The target is a bacterial member of the histidine triad (HIT) protein family, or possibly one domain of it.

Target sequence: MELHPQLAADCHELGRWPEGTLLLHKNAAVRWFILVPDTDATDLLDALPALQQNLLARCTAISKVLKEDLSYPKVNFGAIGNVVPQLHLHVIGRHQNDPCWPAPVWGHLQESREYEAAEVEGLKELFASRHRLLVDR

Starting binder, a nanobody: QVQLVESGGGLVRTGGSLRLSCAASGSSGRIFLSKWYRQAPGLQREWIATIIGGLLANYASSVEGRFTGSRENEETVYLYLNNLEPEDTAVYYCEVLPLDTDESYWGQGTQVTVSS

Here is the predicted structure of the unmutated complex.
Amino acid sequence: MELHPQLAADCHELGRWPEGTLLLHKNAAVRWFILVPDTDATDLLDALPALQQNLLARCTAISKVLKEDLSYPKVNFGAIGNVVPQLHLHVIGRHQNDPCWPAPVWGHLQESREYEAAEVEGLKELFASRHRLLVDR
Amino acid sequence: QVQLVESGGGLVRTGGSLRLSCAASGSSGRIFLSKWYRQAPGLQREWIATIIGGLLANYASSVEGRFTGSRENEETVYLYLNNLEPEDTAVYYCEVLPLDTDESYWGQGTQVTVSS
């Protein structure tokens, strides 16, 4: 399954699971992970129940990284799809001092920051060693 | 065996700044994920910041906008404390979580004292 051009443009690719590709949104002002499932379904709720369960298990792994490793007190989870129809699941670390609290990040994130390459590589290593993400060089 | 040393504490006046250092030695000595805590006299140790590489990834509301992180190299991370207030007085600790083990490593702490 090819990654939609807009997701490729907006994100660093961290690696792959059997269920799909894990992305990191390029704006480092918020810890914003995106799971892109390997499916033709465009809405999560239309996917087969077994796929839904497997995808939620991967999103739970992302949430554990956010809460346990990165110390976020809150995670937002969602799928929108109004502009990019390829199914993609957002898992976002939130705290009361982030740039757009309490609003969702969509349409409310005015601050922009970039990741250093070493930070992206470190996140790949974290997911690879603790959650078995398959990481390309 | 990773050994950690925090340093850079000291006495500063309200509004002052300090640079705390967390330096690793031993084994590989690599620091990627570090967490900072502080403990004021008679209180519980509280988490205040999580740093990925040199990025301040997350922080407690009590330090909002005043602390930043950086990285000198793979063995040393800095936490910059700016606009310090008397309530920031505490012993500051660095915890390093290696990616390949369940064990975390702690330093002995560095004292920060902020005077009026």

The site spans a helical stretch of the target from Glu119 to Arg130, the segment from Glu68 to Tyr72, and nearby loop residues such as Arg31, Tyr115 and Asn97. Both chains are numbered sequentially, without an antibody numbering scheme.

Nothing here has been made or tested; all structures and binding effects are predictions. Each mutant edits the working design, the best binder so far, and is compared with it.

## Mutant 1

Does Leu55 to Ser improve, impair or maintain predicted binding?

Result: It improves it, and Ser55 enters the working design. In CDR2, leucine lies against the target's Tyr115 and Glu119. Serine keeps a backbone hydrogen bond to Glu119 and adds bonds to the target's Arg31 and Glu114, while binder Leu56 gains a hold on Arg31 and Glu119. A small polar residue seems to let the loop settle into this charged patch.

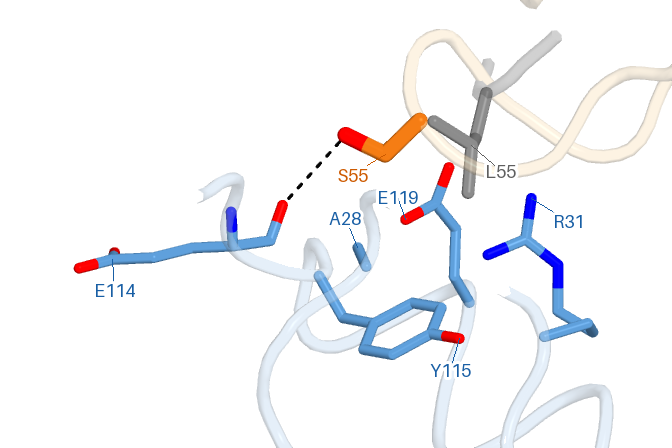
Leu55 to Ser near target Arg31, Glu114, Tyr115 and Glu119, with the old side chain gray, the new one orange and the target blue. These views use one predicted model apiece and draw its polar contacts as dashes; only those that persist from model to model count as bonds in the text.

## Mutant 2

What is the call on Thr50 to Ser: keep, cut or indifferent?

Result: Cut; predicted binding worsens sharply. Either CDR2 residue touches the target's Leu70 and hydrogen-bonds to Ser71, so local contacts do not explain the drop. Binder residues 55 and 56 lose their backbone bonds to target Glu119, hinting that threonine's methyl group helps position the loop.

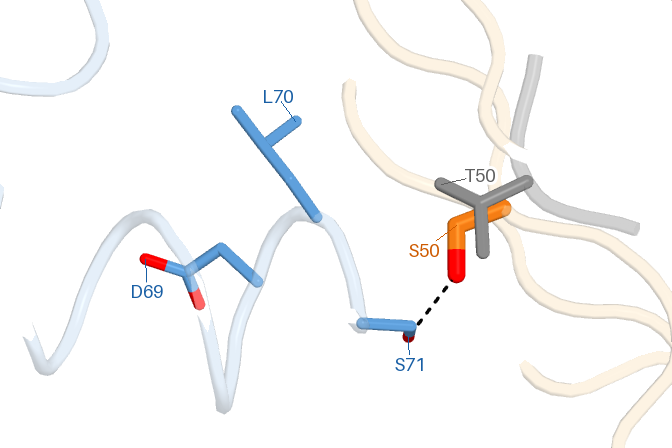
Thr50 to Ser beside target Asp69, Leu70 and Ser71.

## Mutant 3

Could Ser55 to Ala boost predicted binding?

Result: No, it likely reduces it, so serine stays. Alanine rests against the target's Glu119 but loses serine's hydrogen bonds to Arg31, Glu114 and Glu119. Small size alone appears insufficient: the hydroxyl probably matters too.

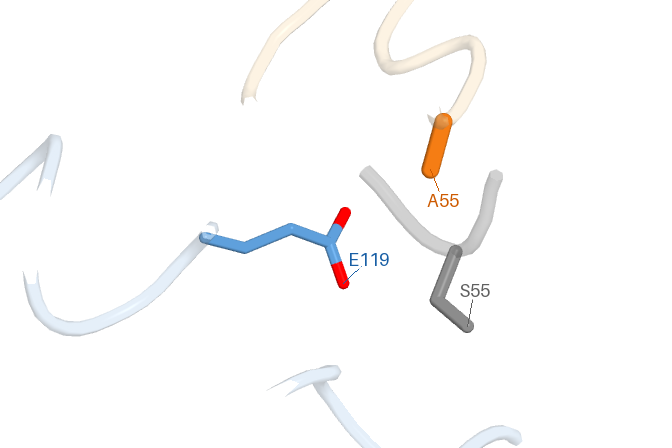
Ser55 to Ala near target Glu119, with the old binder laid onto the new pose.

## Mutant 4

Does Leu56 to Trp reduce predicted binding?

Result: No, it holds about level, and leucine stays. This CDR2 leucine contacts the target's Arg31, Glu119 and Leu123. Tryptophan keeps Arg31 and reaches Tyr115, but gives up Leu123 and the backbone bond to Glu119. The larger ring seems to trade contacts without net benefit.

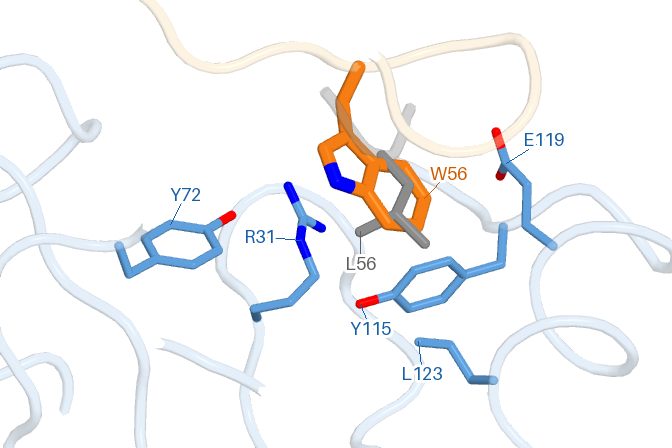
Leu56 to Trp among target Arg31, Tyr115, Glu119 and Leu123.

## Mutant 5

Is predicted binding tighter or looser after Phe32 to His?

Result: Neither, really, so phenylalanine stays. From CDR1, it covers the target's Gly122 and Leu126; histidine does likewise and also meets Glu125. Glycine leaves an open spot on the helix, which either flat ring can plausibly fill.

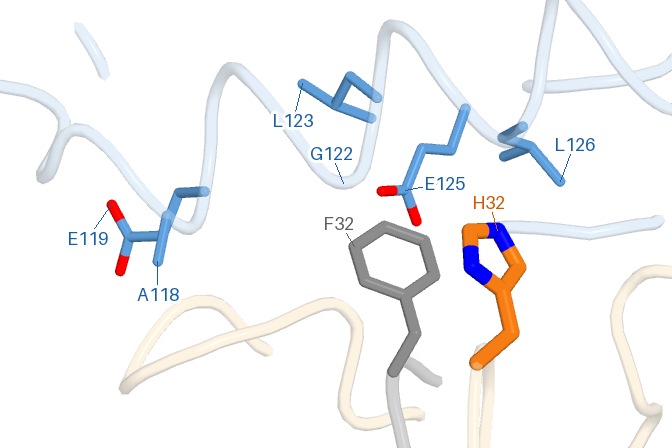
Phe32 to His facing target Gly122, Glu125 and Leu126.

## Mutant 6

Would you expect Leu99 to Lys to improve, impair or maintain binding?

Result: It is predicted to impair it, and is dropped. The CDR3 leucine lies against the target's Glu125 and Leu126, with a backbone hydrogen bond to Ser129. Lysine forms a salt bridge with Glu125 but loses the other two partners. An exposed charge pair apparently cannot replace that nonpolar fit.

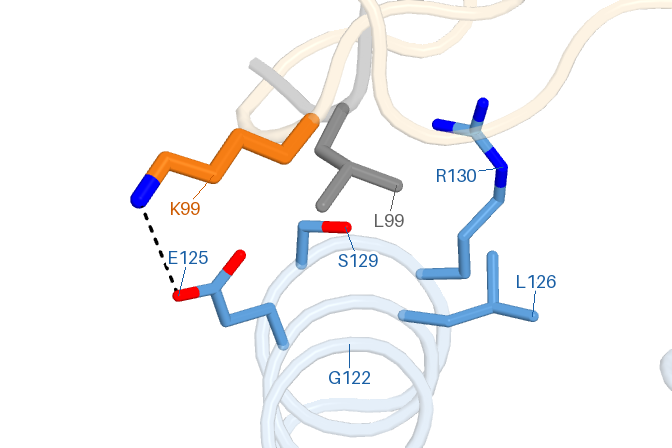
Leu99 to Lys near target Glu125, Leu126 and Ser129.

## Mutant 7

Should Ser55 to Tyr be kept or cut, or is it indifferent?

Result: Cut; modelled binding worsens. Tyrosine leans on the target's Glu119, but serine's hydrogen bonds disappear, as does the one from binder Leu56. A hydroxyl on a bulky ring seems no substitute for one close to the backbone.

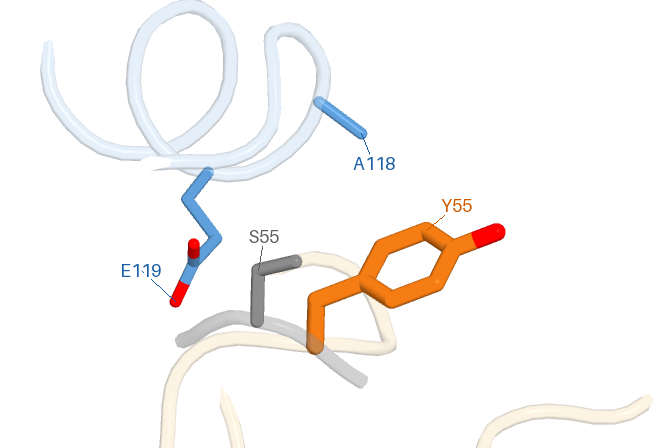
Ser55 to Tyr near target Ala118 and Glu119, with the old binder laid onto the new pose.

## Mutant 8

Could Leu99 to Glu strengthen predicted binding?

Result: No, it likely reduces it greatly, and leucine stays. The mutant's placement is too uncertain to assign contacts. Losing leucine's fit against the target's Leu126 while bringing negative charge toward Glu125 is a plausible cause.

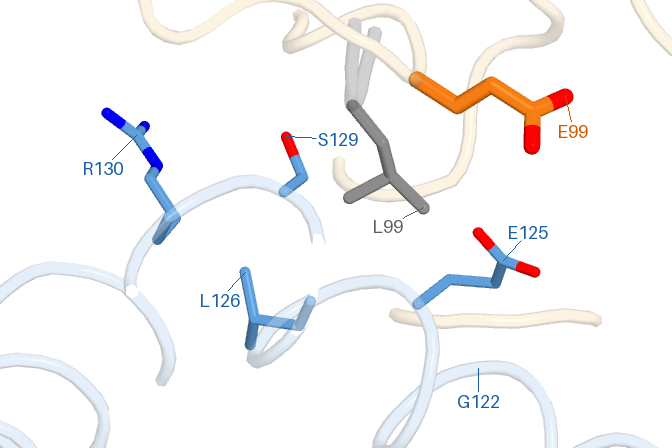
Leu99 to Glu with target Glu125, Leu126 and Ser129.

## Mutant 9

Does Gly54 to Lys weaken predicted binding?

Result: No, it strengthens it, and Lys54 joins the working design. Both CDR2 residues make a backbone hydrogen bond to the target's Glu119. Elsewhere, binder Leu56 reaches target Tyr115, and binder Pro98 bonds to target Arg130. Positive charge may suit the target's nearby Glu116 and Glu119, though no salt bridge appears.

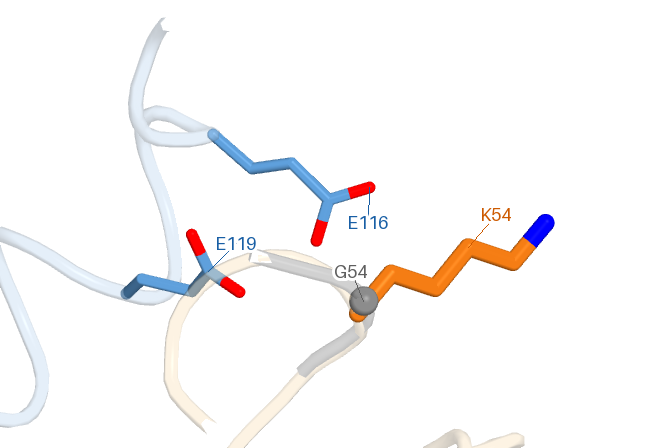
Gly54 to Lys near target Glu116 and Glu119.

## Mutant 10

Is predicted binding tighter or looser after Phe32 to Leu, Asn58 to Gln and Leu99 to Arg together?

Result: Much looser, so all are dropped. The binder shifts, and Leu32 loses the target's Gly122. In CDR2, Gln58 trades asparagine's hydrogen bonds to target Leu70, Ser71 and His95 for bonds to Arg31 and Tyr72. Arg99 forms a salt bridge with target Glu125 but loses Leu126, as lysine does. No single edit can be assigned the loss.

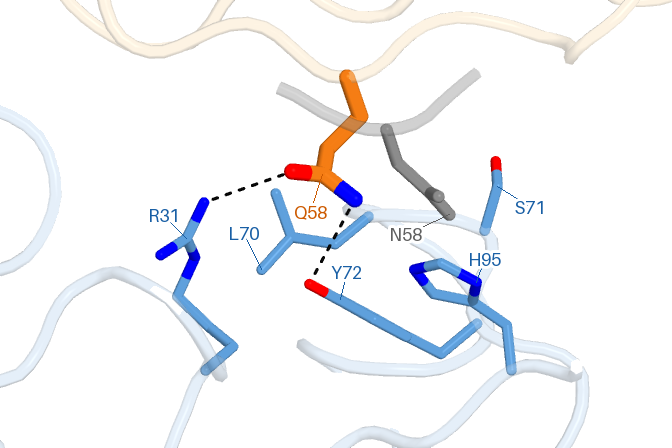
Asn58 to Gln among target Arg31, Leu70, Ser71, Tyr72 and His95.

## Mutant 11

Do Lys35 to Pro, Pro98 to Leu and Leu99 to Ile together improve, impair or maintain predicted binding?

Result: They impair it severely, and none is kept. The binder moves: CDR1 position 35 loses its hydrogen bond to the target's Glu68, and CDR3 position 98 loses its bond to Arg130. Ile99 only grazes target Ala118 and Glu125. Proline might also distort the binder's strand, but these effects cannot be separated.

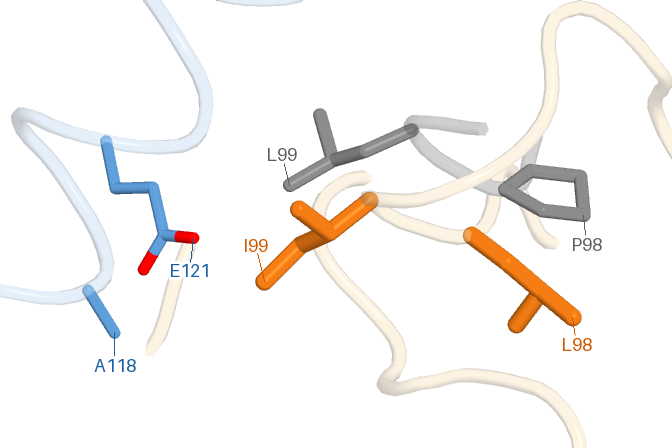
Leu99 to Ile and Pro98 to Leu with target Ala118 and Glu121, the old binder laid onto the new pose.

## Mutant 12

What is the call on Leu97 to Glu: keep, cut or indifferent?

Result: Cut; predicted binding falls steeply. This CDR3 leucine just brushes the target's Arg130. Glutamate forms a salt bridge there but also approaches the target's negative Asp69, and binder Ser55 and Leu56 lose hydrogen bonds. Repulsion may outweigh the new attraction.

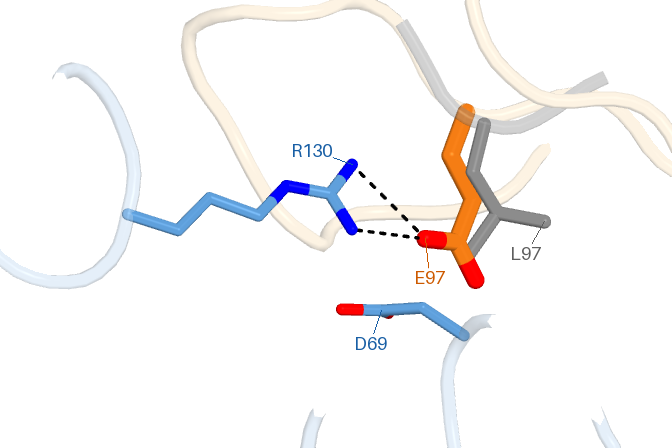
Leu97 to Glu near target Asp69 and Arg130.

## Mutant 13

Could Phe32 to Gln, Leu33 to Phe and Ser55 to Asn together boost predicted binding?

Result: No, they likely reduce it, and are dropped. Gln32 loses the target's Leu126 and only skims Gly122 and Glu125. In CDR1, Phe33 contacts target Leu70 and Leu126, whereas leucine meets Asp69. Asn55 replaces serine's hydrogen bonds with a backbone bond to target Arg113. The new nonpolar contacts seem not to cover the losses, though each edit's share is unknown.

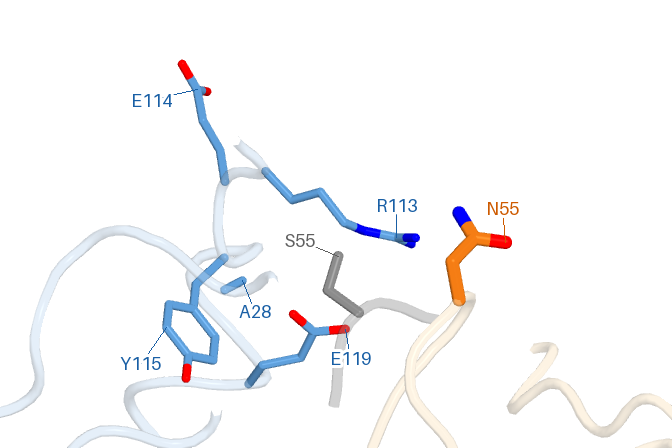
Ser55 to Asn near target Arg113, Glu114, Tyr115 and Glu119.

## Mutant 14

Do Ile52 to Lys, Ala57 to Ser and Pro98 to Val together reduce predicted binding?

Result: No, they increase it, and all enter the working design. In CDR2, position 52 swaps a faint contact with the target's Leu70 for one with Glu119, and position 57 loses its light touch on Arg31 and Tyr72. Val98 gives up proline's backbone bond to target Arg130. Elsewhere, binder Phe32, Lys35 and Ser55 gain contacts with target Glu125, Asp69 and Tyr115, respectively. Lysine may suit the acidic surface, but the contacts neither clearly explain the gain nor single out an edit.

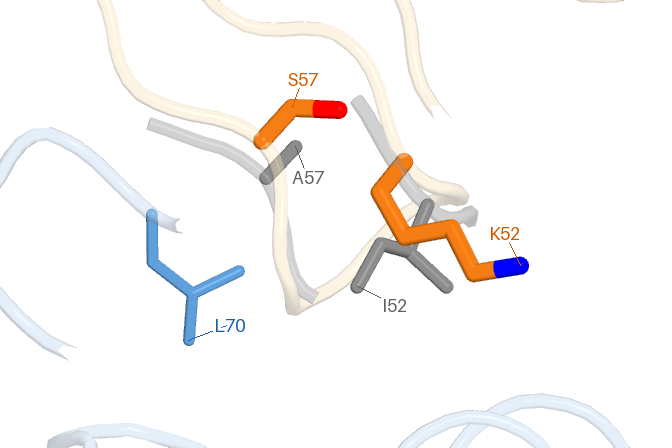
Ile52 to Lys and Ala57 to Ser, with target Leu70.

## Mutant 15

Is predicted binding tighter or looser after Phe32 to Leu alone?

Result: Much looser, so phenylalanine stays. Its ring covers the target's Gly122, Glu125 and Leu126, while leucine scarcely reaches Glu125. Binder Leu99 also loses Glu125 and Leu126. Since histidine is tolerated here, a flat ring seems to matter more than hydrophobicity alone.

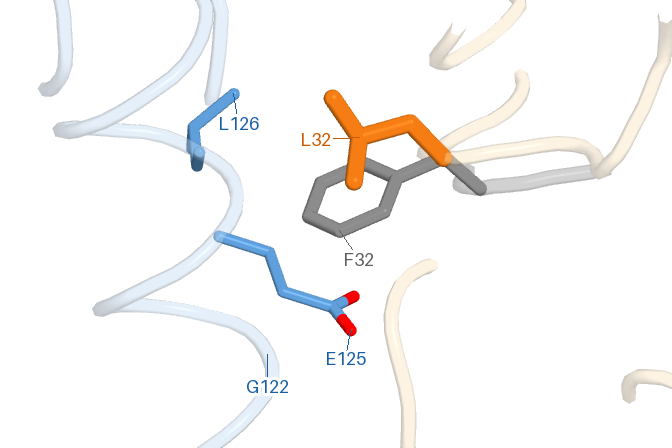
Phe32 to Leu facing target Gly122, Glu125 and Leu126.

## What the target wants

The best design overall is mutant 14, carrying Ile52 to Lys, Gly54 to Lys, Leu55 to Ser, Ala57 to Ser and Pro98 to Val. It is predicted to bind far better than the starting binder, with a confidently modelled interface.

Final sequence: QVQLVESGGGLVRTGGSLRLSCAASGSSGRIFLSKWYRQAPGLQREWIATIKGKSLSNYASSVEGRFTGSRENEETVYLYLNNLEPEDTAVYYCEVLVLDTDESYWGQGTQVTVSS

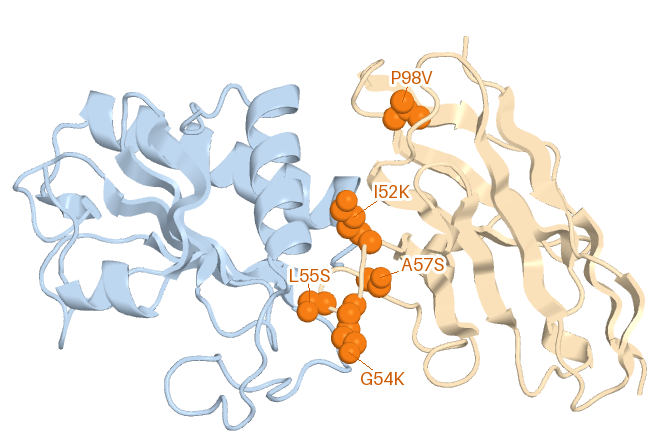
The final complex, with the target pale blue, the binder pale orange and side chains that differ from the start as orange spheres.

Against the target's helix, the predictions favor a flat ring at binder position 32, over Gly122 and Leu126, and leucine at 99. In CDR2, they favor threonine at 50 against target Leu70 and Ser71, and lysine at 54 and serine at 55 beside target Glu119. Position 56 accepts leucine or tryptophan. Binder Arg30 and Lys35 supply polar contacts to target Glu125 and Glu68, though neither is varied alone.

The predictions argue against shortening Thr50 to serine, putting leucine at 32, replacing Ser55 with a nonpolar or bulky residue, or placing either charge at 99 or an acid at 97. On this largely acidic site, a new salt bridge is not enough when it costs a nonpolar fit or brings like charges together.